Side-chain edits in a nanobody modelled against phosphomevalonate dehydratase

The nanobody covers a surface of helices and loops on phosphomevalonate dehydratase from unclassified Theionarchaea. The helices present mainly nonpolar side chains and an arginine, while the neighbouring loops are largely polar. All structures and outcomes here are computed, with binding judged from predicted interfaces rather than measured.

Target sequence, possibly a single domain: MKVEGKEVLVGKAEGIAVVTEQPVNFLAAYSRNLALPWKTGRISDNRHELYGEDLRTAILVMPCCSGSTGGGVFLLEAIRKGIAPRGIVTAEVDTLLVSGAVLAEMWLEERRLPPIVECPDILSCVSTGDWIKIERECIEICSSTGD

Starting nanobody: QVQLQESGGGLVAAGGSLRLSCAASGNIDNIVTEGWYRQAPGKERELVASINVLDITTYADSVKGRFTISRDNAKNTVYLAMASLKPEDTAVYYCAAMDVYNFGKDVFDPANWDYWGQGTQVTVSS

The predicted pose of the binder on its target:
Amino acid sequence: MKVEGKEVLVGKAEGIAVVTEQPVNFLAAYSRNLALPWKTGRISDNRHELYGEDLRTAILVMPCCSGSTGGGVFLLEAIRKGIAPRGIVTAEVDTLLVSGAVLAEMWLEERRLPPIVECPDILSCVSTGDWIKIERECIEICSSTGD
Amino acid sequence: QVQLQESGGGLVAAGGSLRLSCAASGNIDNIVTEGWYRQAPGKERELVASINVLDITTYADSVKGRFTISRDNAKNTVYLAMASLKPEDTAVYYCAAMDVYNFGKDVFDPANWDYWGQGTQVTVSS
């Protein structure tokens, strides 16, 4: 299955989908783990349903961001430290996510950046465990097989 | 949910030093700012120092240059090193923590702090 979205951060990635219908607060998700001397991709927001999930090898599928004005900076820092999701597909994008993406593209260009794509209908198309391939605006979804 | 345990208070002569510790336990993953307040007899509770997850610190003017806040993330402990102590520093010192959902709010307003310790007495004799 293929769907198209709007590029927020240009990139290419593939991985297992981790789907949430709960808005993600990137400040809450990464603030604790960014302060640690070791790297972990585990979501540290203990009020989020993905608490404890390590997303470093996952494509995060979410409805939107939530939280304070610092969320974009925390996502940028997670990308810089290599603990962010492999890619992100969001149903709705906000200015904080866009600002984090722009800063990542400007300041981290020698690194492979995780794609971020806006796709309003994505939550109706994907389940956790599906394989997702992101290439620019194109999102290819392969349902899990062999269950 | 969150418990804050202070230690290190006591009686000290003017010009002396103390180091307060605050160990956080429980469901602490959402804590993003920690700090110290104090309350002297007959006075309102006031901020002494704070430190957030970005290591940005804030100090009350009355303690700048004499007090230092620091954090050990591996031990979930915040410290207040107090030097050149004065009788005016005599107060109950409270550890406090701010949840991520209050991040960015004014640290000088005690209403913005979600968790409080029991307090430890610091008495500075002249």

Numbering is sequential along each chain and follows no antibody scheme. Every edit is in the binder, and each step is compared with the reference, the best design up to that point.

Step 1. The edits are valine 100 to threonine and tyrosine 115 to phenylalanine, both in CDR3. Val100 rests against the target's Leu27 and Ala28, while Tyr115 has no lasting contact. After these edits, the predicted affinity is lower, and the reference stays. The variant cannot be placed reliably on the target. Threonine may bring a hydroxyl into a nonpolar contact, though an indirect effect of Phe115 is also possible.

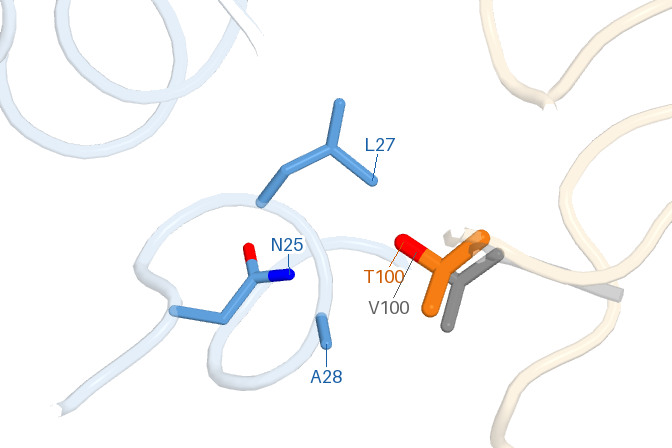
Valine 100 to threonine near target Asn25, Leu27 and Ala28, with the old side chain gray, the new one orange and the target's residues blue. The close-ups each come from a single predicted structure, whose polar contacts are dashed; the text goes by what most predictions agree on, which may be fewer bonds.

Step 2. This step changes asparagine 30 to glycine in CDR1 and tyrosine 101 to glycine in CDR3. Asn30 hydrogen-bonds to the target's Asp45 and Asn46, including the latter's backbone. Tyr101 also bonds to Asp45 and lies against target Arg47. The pair may render the binder far less potent in predicted binding and is dropped. No dependable complex emerges, probably because glycine has no side chain to make these bonds and leaves both loops more flexible.

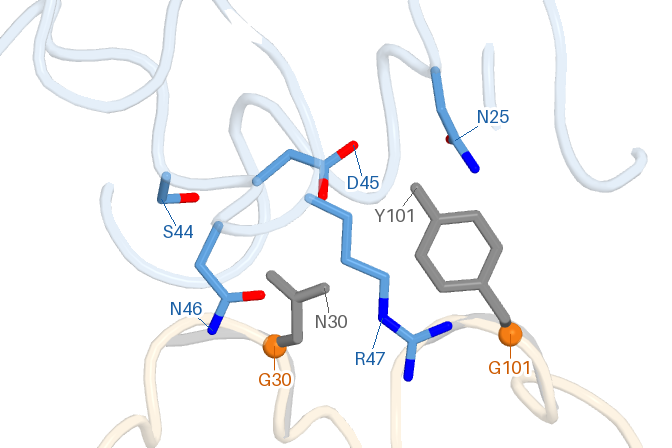
Asparagine 30 to glycine and tyrosine 101 to glycine, overlaid on the reference pose near target Asp45, Asn46 and Arg47.

Step 3. The edits are valine 53 to isoleucine and leucine 54 to phenylalanine, in CDR2. Both old residues touch the target's Phe74, and Val53 also meets Ser31. Provided these edits are present, the binder's hold is predicted to tighten, and this design becomes the reference. Ile53 now lies against Ser31 and Ala35, Phe54 keeps the Phe74 contact, and the binder's Tyr101 gains packing with target Ala28 and Asp45. The larger nonpolar side chains plausibly fill this helical surface better, although their shares cannot be separated.

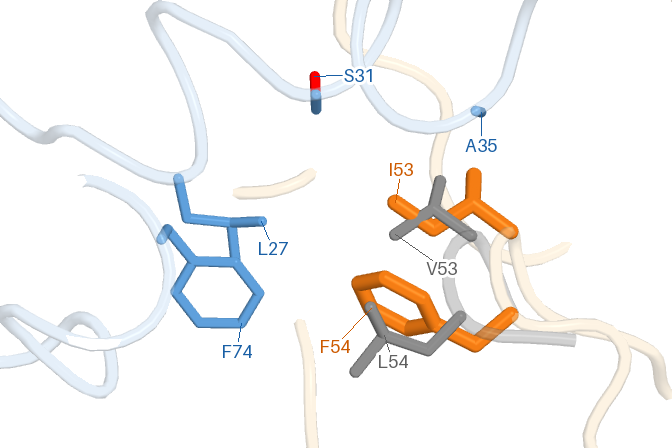
Valine 53 to isoleucine and leucine 54 to phenylalanine near target Ser31, Ala35 and Phe74.

Step 4. The edits are valine 32 to tyrosine in CDR1 and threonine 57 to alanine in CDR2. Val32 only grazes the target's Ser31, and Thr57 makes no consistent contact. After the edits, the computed affinity is higher, and both are carried forward. Tyr32 settles against Ser31, the binder's Phe54 picks up target Ala35, and Ala57 remains out of contact. The ring may close a gap that valine cannot span, but a contribution from Ala57 is not excluded.

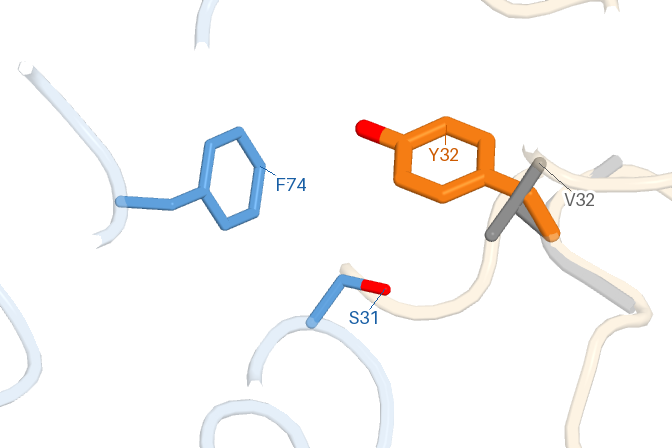
Valine 32 to tyrosine near target Ser31 and Phe74.

Step 5. This step pairs isoleucine 28 to valine in CDR1 with aspartate 99 to tyrosine in CDR3. Ile28 brushes the target's Arg32, while Asp99 forms a salt bridge with Arg47. The pair is expected to make the binder much less potent, so the reference stands. The modelled placement is uncertain. Losing the negative charge opposite Arg47 seems a likelier cause than trimming a marginal contact.

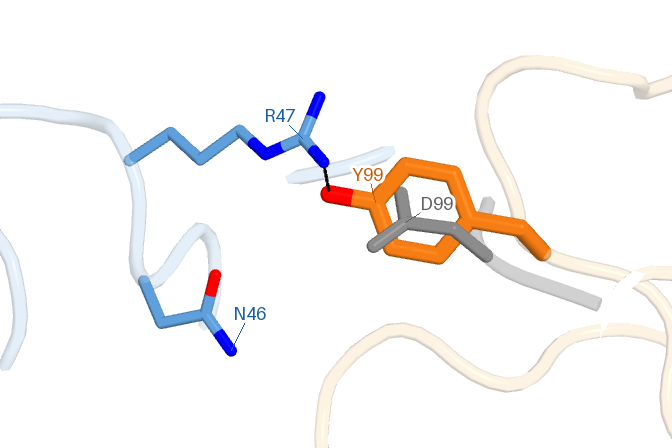
Aspartate 99 to tyrosine near target Asn46 and Arg47.

Step 6. The edits are phenylalanine 54 to glutamate and aspartate 99 to tyrosine. In the reference, Phe54 covers the target's Leu34, Ala35 and Phe74, and Asp99 pairs with Arg47. With both present, the predicted hold loosens sharply, and neither is kept. No reliable binding position is found. A carboxylate is probably costly on a nonpolar patch, but losing the salt bridge could suffice to explain the result.

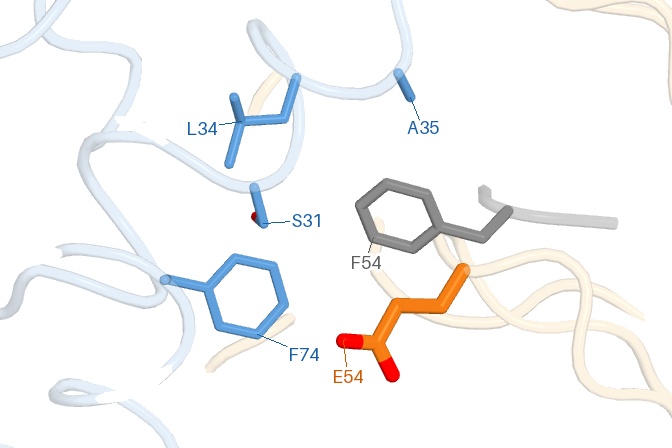
Phenylalanine 54 to glutamate near target Leu34, Ala35 and Phe74.

Step 7. The edits are aspartate 99 to glutamine and valine 100 to aspartate, replacing the partner of target Arg47 and the side chain that touches Leu27 and Ala28. Afterwards the predicted affinity is far lower, and the reference is unchanged. The complex is not modelled with confidence. Moving the negative charge along by one residue likely takes it from the arginine and sets it against nonpolar groups.

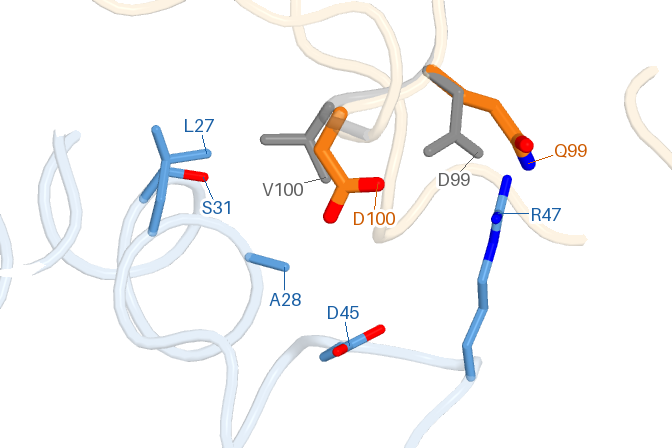
Aspartate 99 to glutamine and valine 100 to aspartate, overlaid on the reference pose near target Leu27, Ala28 and Arg47.

Step 8. This step changes isoleucine 53 to threonine and valine 100 to tryptophan. Ile53 contacts the target's Ser31 and Ala35, and Val100 its Leu27 and Ala28. These edits may leave the binder far less potent, as modelled, and are discarded. The variant has no well-defined placement. Tryptophan may be too bulky for valine's niche, and threonine offers less nonpolar surface than isoleucine; either could be responsible.

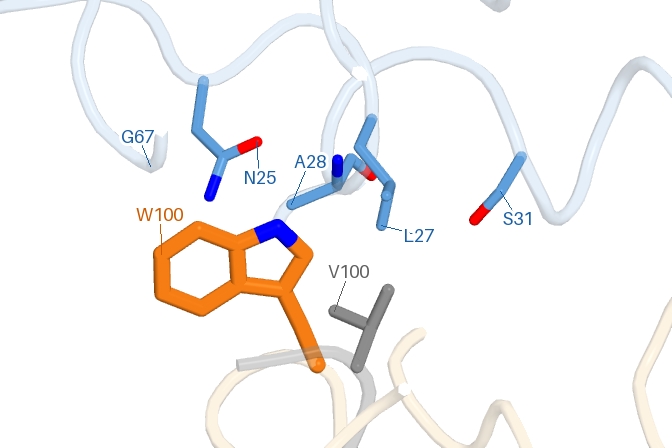
Valine 100 to tryptophan, overlaid on the reference pose near target Asn25, Leu27 and Ala28.

Step 9. The edits are isoleucine 53 to valine and phenylalanine 54 to methionine. Together the old residues cover the target's Ser31, Leu34, Ala35 and Phe74. Provided both edits are present, the hold is expected to loosen, so the reference stays. Val53 retains Ser31 and Ala35, but Met54 touches only Phe74. A flexible chain seems to cover this patch less fully than a broad ring, though the smaller valine may also count.

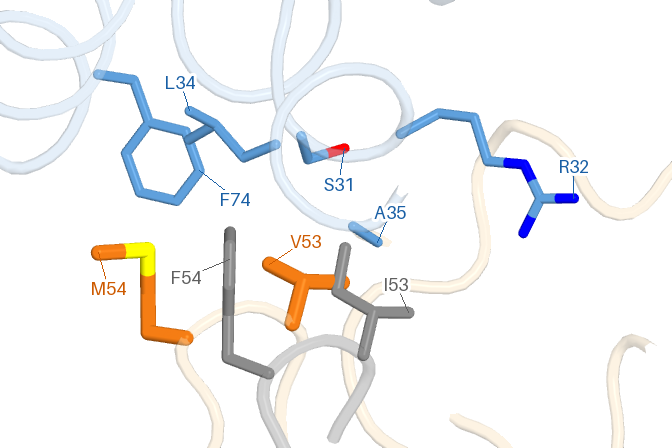
Isoleucine 53 to valine and phenylalanine 54 to methionine near target Ser31, Leu34, Ala35 and Phe74.

Step 10. The edits are aspartate 29 to glutamate in CDR1 and phenylalanine 103 to valine in CDR3. Asp29 makes a salt bridge with the target's Arg32 and a hydrogen bond with Tyr51, while Phe103 leans on Leu27. After the edits, the modelled affinity is lower, and they are not retained. Glu29 bonds to Tyr51 and Asn46 but loses Arg32, and the binder's Asn27 loses its own contact with Asn46. The longer acid appears to overshoot the arginine and displace a neighbour. Val103 still reaches Leu27, but its reduced bulk could contribute.

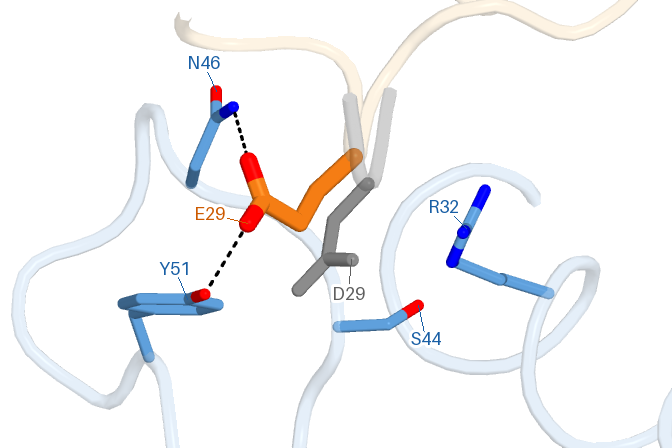
Aspartate 29 to glutamate near target Arg32, Asn46 and Tyr51.

Step 11. This step combines aspartate 99 to threonine with tyrosine 101 to asparagine. Asp99 pairs with the target's Arg47, while Tyr101 lies against Ala28, Asp45 and Arg47 and hydrogen-bonds to Asp45. The combination is predicted to make the binder much less potent and is set aside. No trustworthy complex results. These small neutral groups presumably replace neither the charge nor the ring's reach.

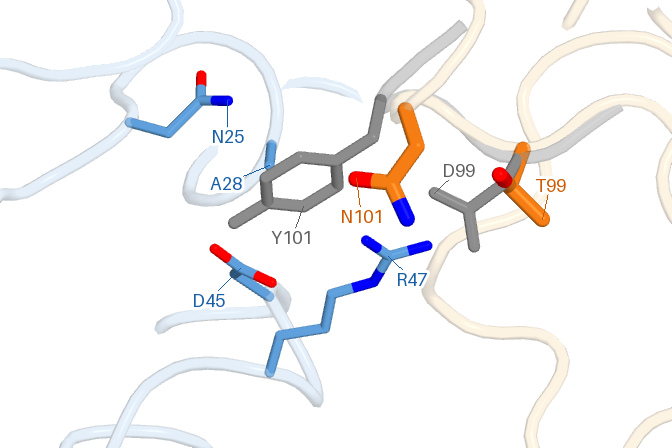
Aspartate 99 to threonine and tyrosine 101 to asparagine, overlaid on the reference pose near target Ala28, Asp45 and Arg47.

Step 12. The edits, isoleucine 53 to valine and phenylalanine 54 to leucine, restore the starting residues where the reference meets target Ser31, Leu34, Ala35 and Phe74. With them, the computed hold loosens, and the reference remains. Val53 touches Ser31, Ala35 and Phe74, but Leu54 reaches only Phe74, and the binder's Tyr32 leaves Ser31. A hydrogen bond from framework Asn73 to the backbone of target Ala35 returns, apparently without compensating. The larger pair thus seems to matter even with Tyr32 present.

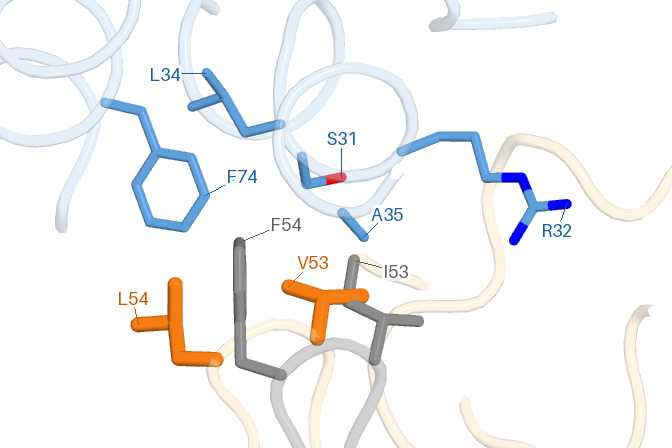
Isoleucine 53 to valine and phenylalanine 54 to leucine near target Ser31, Leu34, Ala35 and Phe74.

Step 13. The edits are aspartate 29 to tyrosine and phenylalanine 54 to tyrosine. Asp29 engages the target's Arg32 and Tyr51, and Phe54 its Leu34, Ala35 and Phe74. After these edits, the expected affinity is far lower, and both are dropped. The binder's position is unresolved. Tyr29 cannot form the salt bridge, which is the likelier cause, though the hydroxyl of Tyr54 may also suit its nonpolar surroundings poorly.

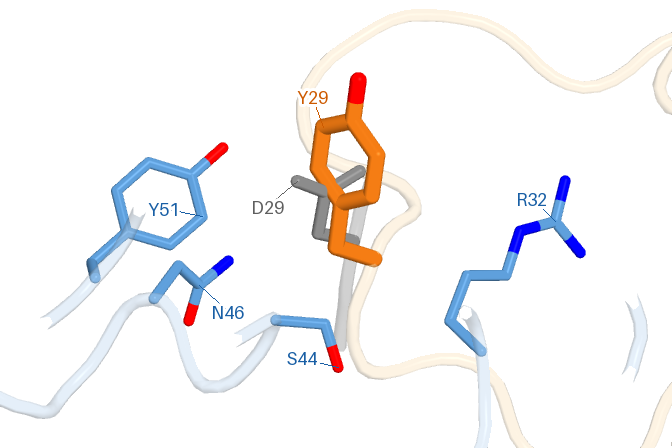
Aspartate 29 to tyrosine near target Arg32, Asn46 and Tyr51.

Step 14. This step changes aspartate 29 to phenylalanine and aspartate 99 to alanine, replacing the partners of target Arg32 and Arg47. The pair may render the binder far less potent in predicted binding, and the reference holds. No convincing pose is obtained, plausibly because both arginines lose their countercharge.

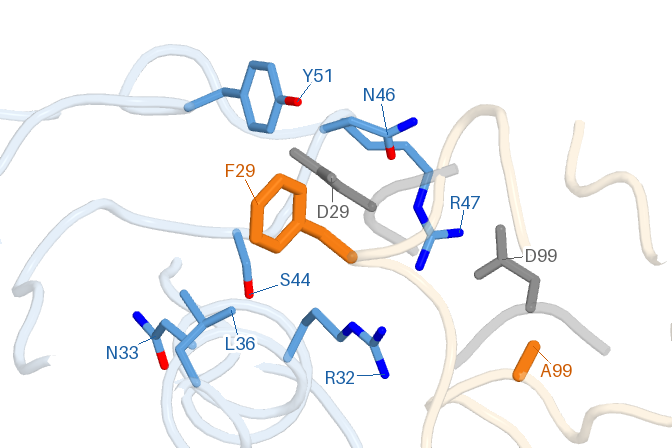
Aspartate 29 to phenylalanine and aspartate 99 to alanine near target Arg32, Arg47 and Tyr51.

Step 15. The edits are glutamate 34 to methionine in CDR1 and asparagine 52 to aspartate in CDR2. Neither old residue touches the target consistently. Provided both edits are present, the hold is predicted to tighten, and this design becomes the reference. The new residues also stay out of contact, but the binder's Ile53 shifts from target Ser31 to Arg32, and Phe54 adds Ser31. The contacts do not clearly explain the gain, which may reflect a repositioning of CDR2.

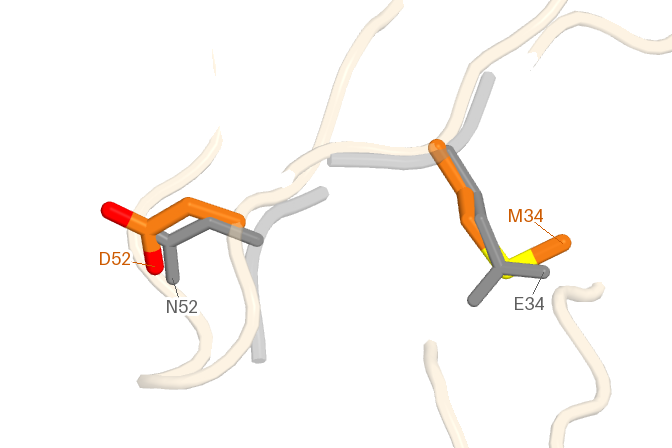
Glutamate 34 to methionine and asparagine 52 to aspartate, with no target residue near enough to draw.

The design from step 15 is the best overall, with a confidently modelled interface and far better predicted binding than the start. It carries Tyr32, Met34, Asp52, Ile53, Phe54 and Ala57.

Final nanobody: QVQLQESGGGLVAAGGSLRLSCAASGNIDNIYTMGWYRQAPGKERELVASIDIFDIATYADSVKGRFTISRDNAKNTVYLAMASLKPEDTAVYYCAAMDVYNFGKDVFDPANWDYWGQGTQVTVSS

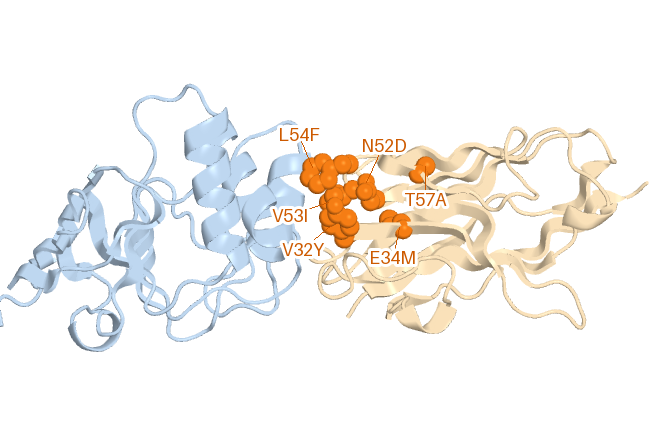
The final complex, with the target pale blue, the binder pale orange and side chains that differ from the start as orange spheres.

The predictions favor a binder that answers the target's Arg32 and Arg47 with aspartates at positions 29 and 99. They also favor retaining the hydrogen bonds from binder Asn30 and Tyr101 to the Asp45–Asn46 loop, where binder Asn27 also attaches, while framework Asn76 bonds to Arg32. On the helical surface spanning target Ser31, Leu34, Ala35 and Phe74, they favor fuller packing by binder Tyr32, Ile53 and Phe54. Target Leu27 and Ala28 appear to suit a compact nonpolar residue at binder position 100, with Phe103 alongside on Leu27.

The changes to avoid in the binder are neutralizing either aspartate, lengthening Asp29, shrinking Asn30, Tyr101 or the pair at 53 and 54, adding polarity at 54, and placing polar or very bulky groups at 100. Because every step combines two edits, each single-position preference remains an inference.